Side-chain edits in a minibinder against a Pseudomonadaceae cupin

The target is a cupin from Pseudomonadaceae, and the sequence given here may be one domain of the protein. Its binding site combines helical surfaces with neighboring strands and loops.

Target sequence: MDTFSRRLILHYLASLGEASSAIGAASAPMAVTKVEKLLLLRNDWVPNNDNHPVLVYRQALKDKGLPTPSGTQRLFGANAWPAQWVDGIYDYHHYHSNAHEVLGVIQGQARVMLGGPGGRELSLHSGDVLVLPAGTGHCNLASSDDFLVVGGYPQGQQPDLCRAAPTAEQQRAIEQTPYPPRDPLFG

Starting minibinder, 94 residues: GFGITVKALLDAGYTEDDVDQVADALLVAYIKALAKAKKNGDEEGLKKAEILWKGVFPKIRDILRAGSYDKVSSYLDTKEQYDAFIEFLENVLQ

Structure prediction before any mutation:
Amino acid sequence: MDTFSRRLILHYLASLGEASSAIGAASAPMAVTKVEKLLLLRNDWVPNNDNHPVLVYRQALKDKGLPTPSGTQRLFGANAWPAQWVDGIYDYHHYHSNAHEVLGVIQGQARVMLGGPGGRELSLHSGDVLVLPAGTGHCNLASSDDFLVVGGYPQGQQPDLCRAAPTAEQQRAIEQTPYPPRDPLFG
Amino acid sequence: GFGITVKALLDAGYTEDDVDQVADALLVAYIKALAKAKKNGDEEGLKKAEILWKGVFPKIRDILRAGSYDKVSSYLDTKEQYDAFIEFLENVLQ
């Protein structure tokens, strides 16, 4: 055993994260996931997806004893939405024509625009989860300096980056990209 | 804090669950340090943060799995990455 037990080290490091990633010490036994569904139609050059709504799960990661980066990554991956680290959400309007996307907010807060310029503004906070169907415009309008998000895509999908009206091929991809049978949170 | 040394942290012999817990804690500390450097206009701190992000954090779990302070330099490409990492850990442990 080193100078200090492994348990002491882990306890100390956990204390450093408490200010930004609230671990629910008073978690309610019936943490209720709030769900919003937003069906976004084409908005000028931004195609969006009129077959699948955006899903907004408020505080959903807290119900699962999260949001830690690794725990959130494991949750999404276990539901066939393999996750990777992202620093934040890009501050320009963009969409992915060939992949659906899940975003889990680890810490901090942001205001985001969905659906392209003049679209739907949302506030995001630690514990929130956002599911964006292929074609959905999104843009970070403002965020706290410590804003951190875990992002993932359904198994087998790799996103492009689109900043203009879709080509015919991209529009077909939006319409044909398989929507997975499993939800990233609930399986 | 509490007399935990960088050597002790790196020599601890973590399980796989412990590796994730430590890596998560170090990432959160990194993001806070980066935000502080931005707020204070600390250009040297921002440069060190870039070195850590590009050179160290992609390898952080492998370093922790190795469980050996003496092996850390073998996972990193430059002395600058090594020095930035040790300094970062020292600041975390203050």

All structures, and all gains, losses and unchanged outcomes, are computed rather than measured. Each variant is made from, and compared with, the best design so far, called the template. Edits always refer to the binder.

1. Binder Ala12, in the first helix, rests against target Arg6 and hydrogen-bonds to it through the backbone. What does A12Y do? Result: Predicted binding is much weaker, and the edit is dropped. No reliable bound arrangement emerges, so it is only an inference that the aromatic ring is too large for this spot.

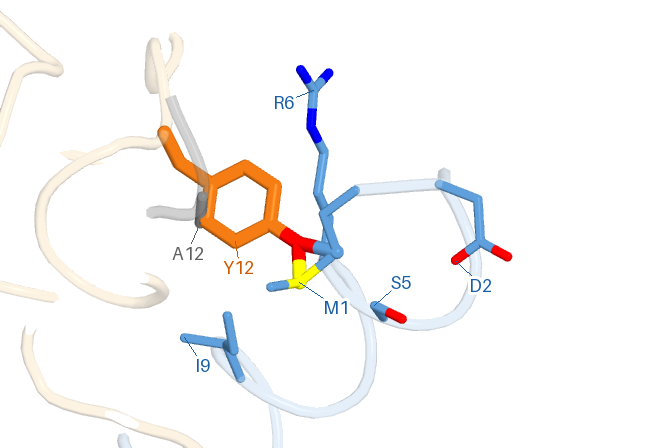
A12Y is shown near target Met1, Arg6 and Ile9, with the old side chain gray, the new one orange and target residues blue. In every panel, a dashed line is a polar contact in that particular model; a bond that most other predictions lack is treated as absent in the text.

2. Binder Ala8 grazes target Ile9, and the backbone of binder loop residue Gly13 hydrogen-bonds to target Arg6. How does A8E + G13D fare? Result: Predicted affinity is about the same, so the template stays. Both new acids only skim the target. The Gly13 bond and another from binder Gly1 disappear, perhaps offset by added packing from binder Ile4, Leu9 and Asp18.

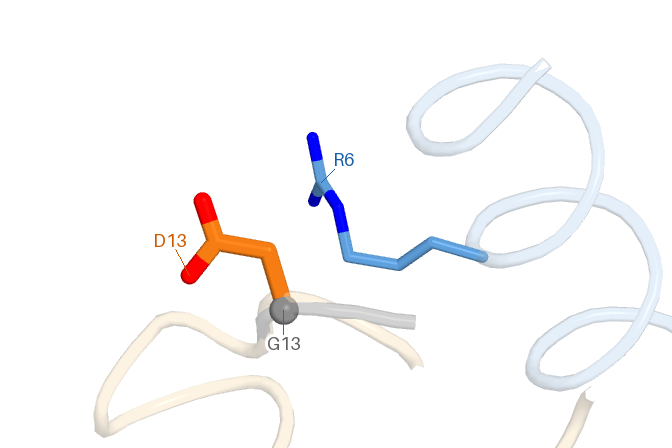
G13D is shown beside target Arg6.

3. In the binder's second helix, Asp24 lies against target Pro69 and Ser70, hydrogen-bonding to the serine's backbone and side chain. Binder Ala35 touches target Asp145. What follows from D24N + A35G? Result: The pair is predicted to diminish binding sharply and is discarded. The binder cannot be placed with confidence. Neutral asparagine may hold the serine less well, and glycine may loosen the helix, but the effects are not separated.

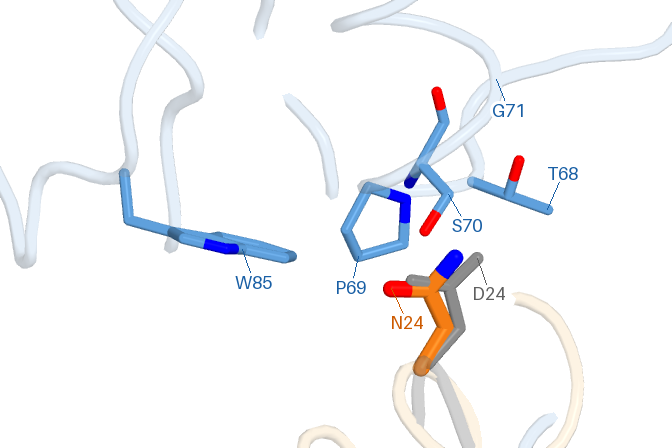
D24N is laid onto the template's pose near target Pro69, Ser70 and Trp85.

4. Binder Gln21 lightly brushes target Leu10 and Ala14, a helical turn from where binder Asp24 holds target Ser70. What is the effect of Q21D + D24Q? Result: Predicted affinity is far lower, and the template stands. The bound geometry is uncertain. Glutamine is uncharged and longer than aspartate, which could spoil the hydrogen bonds, though Q21D may also contribute.

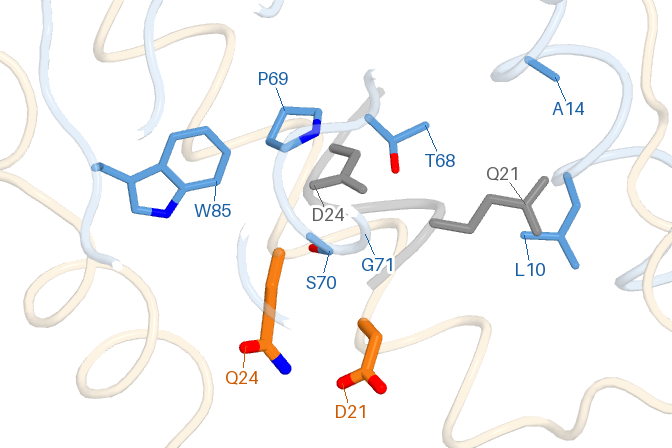
Q21D + D24Q is laid onto the template's pose near target Leu10, Ala14, Pro69 and Ser70.

5. Binder Gly1 makes a backbone hydrogen bond to target Tyr12, while binder Val28 just reaches target Gly17 and Gln107. What happens with G1I + V28T? Result: Predicted binding is essentially unchanged, and neither edit is kept. Binder Ile1 trades the hydrogen bond for packing against the tyrosine, plausibly an even exchange. Binder Thr28 stays marginal, and binder Ile60 gains contact with target Trp85.

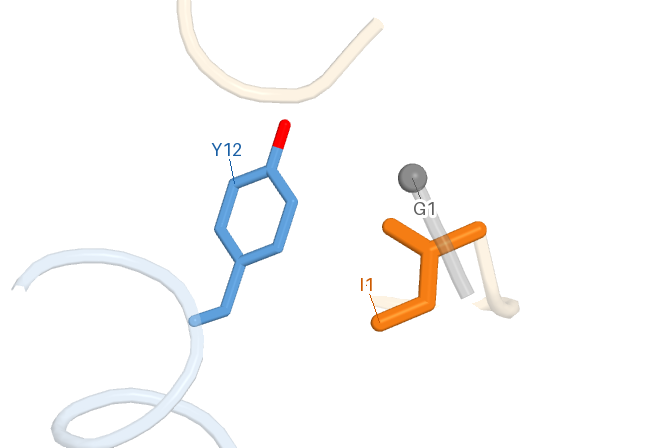
G1I is shown next to target Tyr12.

6. Binder Gly3 has no lasting target contact, and binder Ile31 sits against target Asp146 and Leu148. How does G3N + I31V compare? Result: Predicted affinity holds roughly level, leaving the template in place. Binder Asn3 finds no partner, and binder Gly1 loses its hydrogen bond. Valine keeps both of the isoleucine's partners, suggesting that a smaller branched side chain suffices.

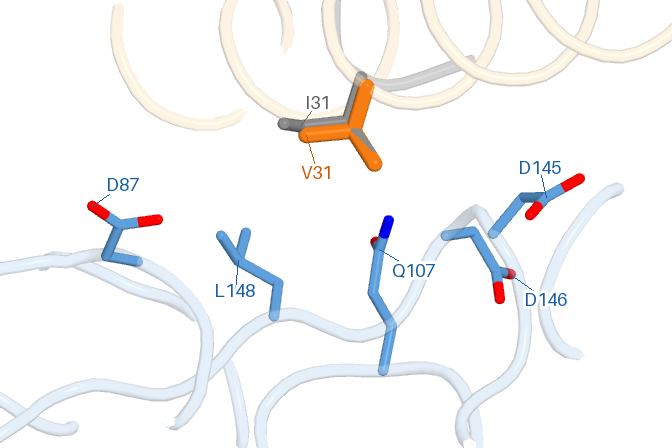
I31V is shown among target Asp87, Asp146 and Leu148.

7. Binder Leu9 skims target Ile9 and Leu13, and binder Ala25 nestles against that same leucine. What does L9I + A25W do? Result: Predicted binding is weaker, so the variant is set aside. There is no dependable model of its contacts. Tryptophan may crowd a space suited to alanine, although L9I could share the responsibility.

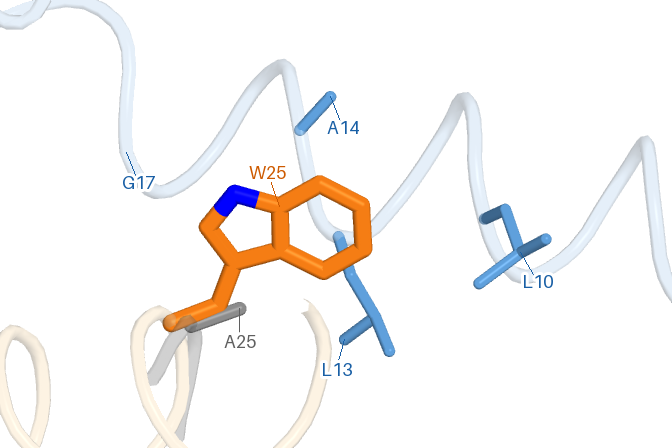
A25W is shown with target Leu10, Leu13, Ala14 and Gly17.

8. Binder Ala12 contacts target Arg6, and binder Asp24 bonds to target Ser70. What comes of A12R + D24L? Result: These edits are predicted to diminish binding greatly and are not retained. No convincing complex forms in the model. Either edit could be responsible, since arginine brings positive charge toward another arginine and leucine's side chain cannot hydrogen-bond.

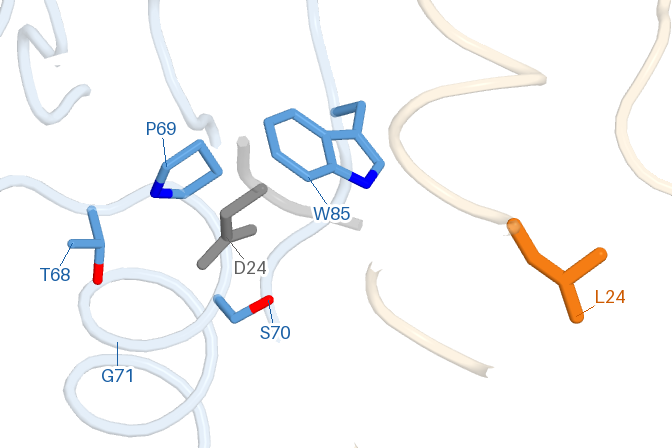
D24L is laid onto the template's pose beside target Pro69 and Ser70.

9. Binder Gly3 lacks a steady partner, whereas binder Ala12 lies against target Arg6. How does G3K + A12V fare? Result: Predicted affinity is lower, and the template remains. The binder's placement is unresolved. Every variant replacing Ala12 has lost ground, which suggests limited room there, though the lysine's effect is not isolated.

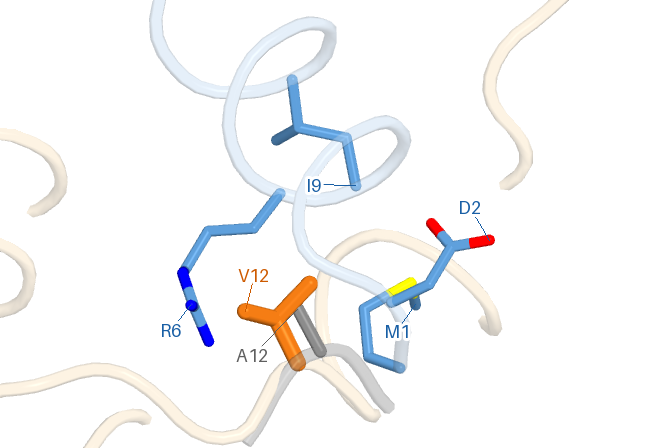
A12V is shown near target Met1, Arg6 and Ile9.

10. Binder Val22 meets target Leu13, and binder Leu27 fits against target Pro69, Trp85 and Leu148. What is the effect of V22P + L27V? Result: Predicted binding is far weaker, and both edits are dropped. With no trustworthy pose, the cause is conjecture: proline may distort the second helix, and the shorter valine may fall short of its nonpolar partners.

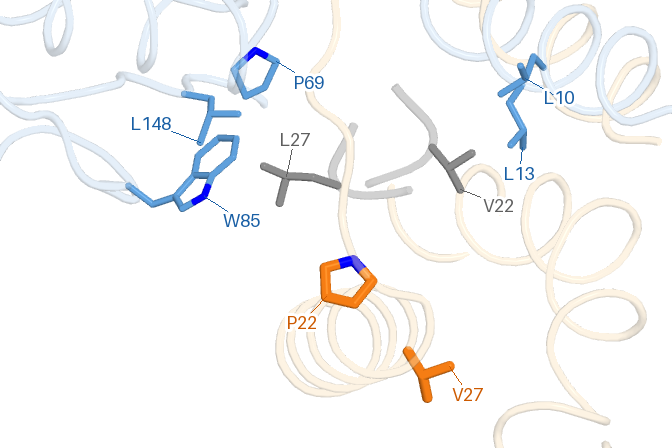
V22P + L27V is laid onto the template's pose near target Leu13, Pro69, Trp85 and Leu148.

11. Binder Asp18 forms a salt bridge with target Arg6 and touches target Leu10, while binder Asp24 engages target Ser70. What happens with D18E + D24Y? Result: Predicted affinity is much lower, so the template is retained. The new contacts cannot be assigned reliably. All the variants lacking Asp24 fare very poorly, pointing to a need for a short, charged hydrogen-bond acceptor, although each carries a second edit.

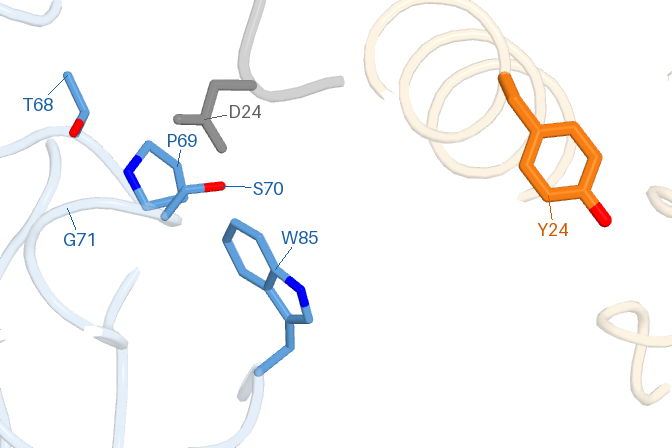
D24Y is laid onto the template's pose near target Pro69, Ser70 and Trp85.

12. Binder Asp18 pairs with target Arg6, and Trp53, in the binder's third helix, has no consistent target contact. What does D18E + W53Q do? Result: The pair is predicted to boost binding and becomes the template. Binder Glu18 keeps the salt bridge and packs against target Arg6 and Leu10, while binder Gln53 reaches target Trp85. Binder Ile4, Leu9 and Val28 also gain packing. Either edit may improve the fit, and the outcome suggests that D24Y caused the loss in variant 11.

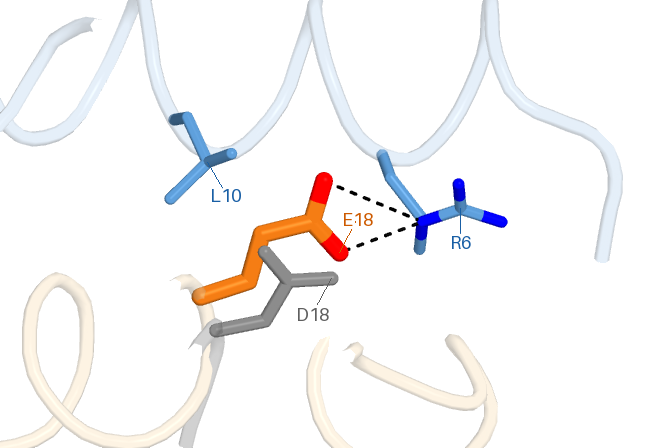
D18E is shown with target Arg6 and Leu10.

13. Binder Leu9 now rests on target Ile9. What follows from L9G? Result: Predicted binding changes little, and the edit is not carried forward. Glycine only grazes target Met1 and Ile9, the binder shifts, and its Ile4 loses packing against target Leu8, Ile9 and Tyr12. The contacts do not explain why these losses cost so little.

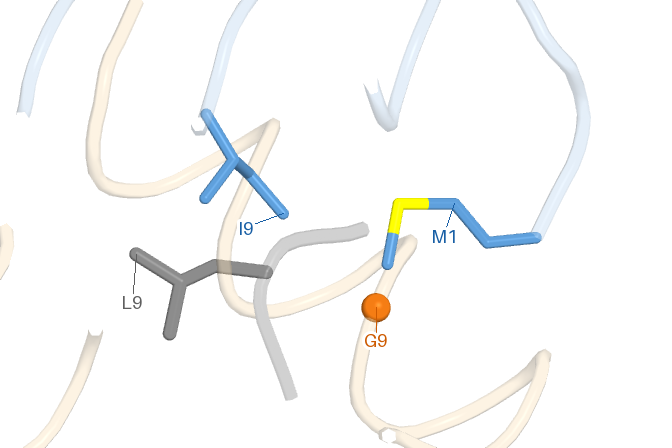
L9G is shown near target Met1 and Ile9, with the old binder laid onto the new pose.

14. Arg61, in the binder's third helix, hydrogen-bonds to target Ser70. How does R61K compare? Result: Predicted affinity is higher, and this variant becomes the template. Lysine preserves the hydrogen bond, while binder Val28 loses its packing against target Gln107. The slimmer side chain may fit more easily, but the contacts offer no clear reason for the gain.

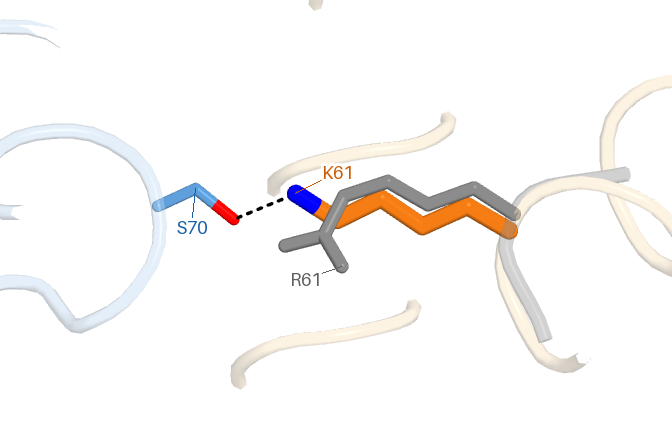
R61K is shown beside target Ser70.

15. Binder Glu18 engages target Arg6 and Leu10, and binder Lys32 hydrogen-bonds to the backbone of target Leu16. What comes of E18G + K32Y? Result: Predicted affinity is similar, so the template stays. Binder Gly18 has no steady contact, and binder Tyr32 leans on target Asp146. The pose moves, and binder Ile4 and Val22 lose packing. The tyrosine may compensate, or the lost salt bridge may matter little.

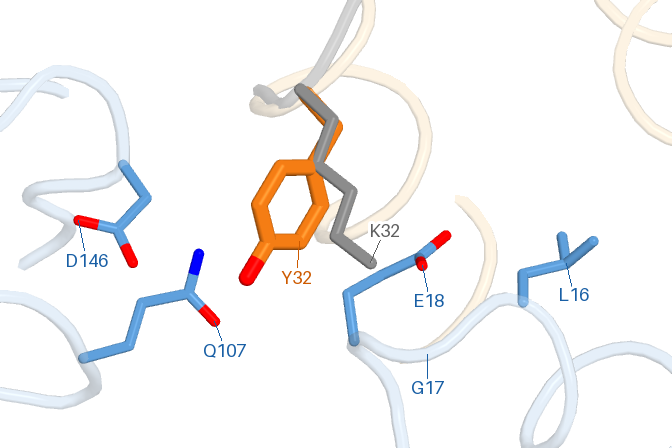
K32Y is shown among target Leu16, Gln107 and Asp146.

16. Binder Gln21 scarcely reaches target Leu10, and binder Lys61 bonds to target Ser70. What is the effect of Q21M + K61N? Result: Predicted binding is much weaker, and neither edit is kept. Neither new side chain holds a target contact. Asparagine is probably too short to reach the serine, though a cost from methionine cannot be excluded.

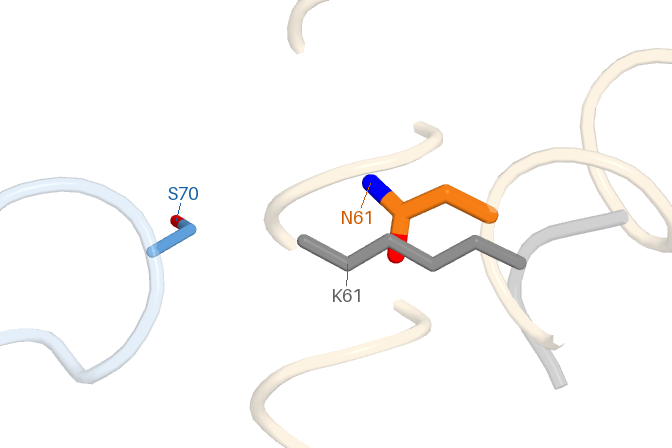
K61N is shown with target Ser70.

17. Binder Phe2 lies against target Tyr12, and Leu34, in the binder's second helix, just brushes target Asp87. What does F2S + L34K do? Result: The variant is predicted to boost binding greatly and becomes the template. Binder Ser2 still touches the tyrosine, while target Asp87 gains a salt bridge from binder Lys34 and a hydrogen bond from binder Tyr30. Binder Leu27 exchanges target Trp85 and Leu148 for Val86, binder Val28 regains target Gln107, and binder Tyr14 leaves target Arg6. The new charge pair is a plausible cause, but neither edit is tested alone.

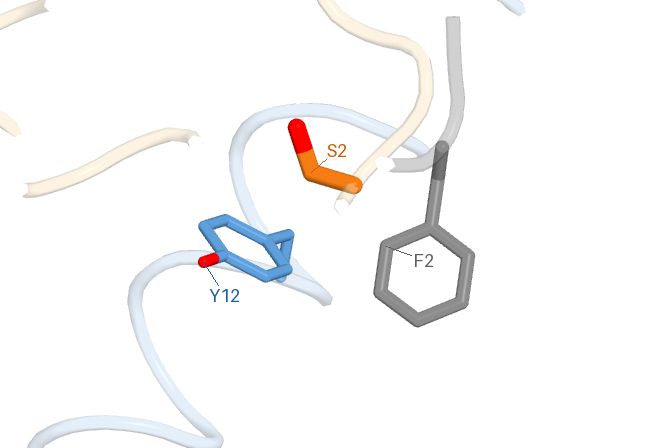
F2S is shown beside target Tyr12, with the old binder laid onto the new pose.

The best design overall is variant 17, which carries F2S + D18E + L34K + W53Q + R61K. Its predicted binding is far stronger than that of the starting design, and its interface is modelled with confidence.

Final sequence: GSGITVKALLDAGYTEDEVDQVADALLVAYIKAKAKAKKNGDEEGLKKAEILQKGVFPKIKDILRAGSYDKVSSYLDTKEQYDAFIEFLENVLQ

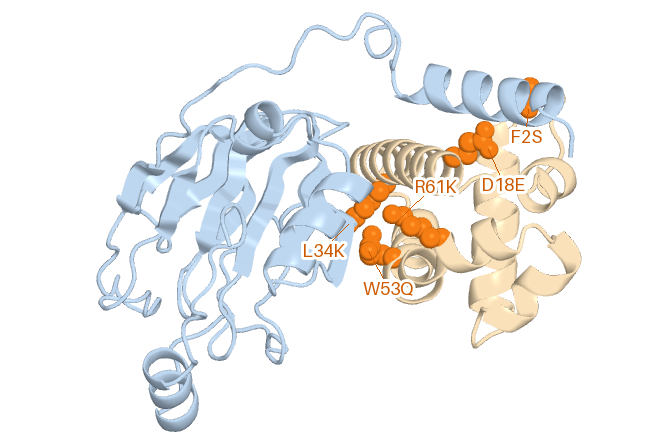
The whole final complex is shown with the target pale blue, the binder pale orange and side chains that differ from the start as orange spheres.

For this target, the predictions favor a binder whose second helix carries most of the interface. They favor aspartate at binder position 24, hydrogen-bonded to target Ser70, and a long hydrogen-bond donor at position 61, where lysine outperforms arginine. Nonpolar binder residues supply the packing: Val22 and Ala25 on target Leu13, Leu27 on target Pro69 and Val86, and isoleucine or valine at position 31 on target Leu148.

The favored design also matches the target's charges. Binder Lys34, Lys38 and Lys39 pair with target Asp87, Asp91 and Asp145, respectively, and binder Tyr30 and Gln53 add hydrogen bonds to target Asp87. Binder Glu18 and Asp20 meet target Arg6 and Arg74, although the first of these bridges appears dispensable in at least one variant.

The predictions argue against enlarging binder Ala12 or replacing binder Asp24. More tentatively, they disfavor bulk at binder position 25, proline within the second helix, and shorter side chains at positions 27 and 61. Except at position 12, these cautions rest entirely on paired edits.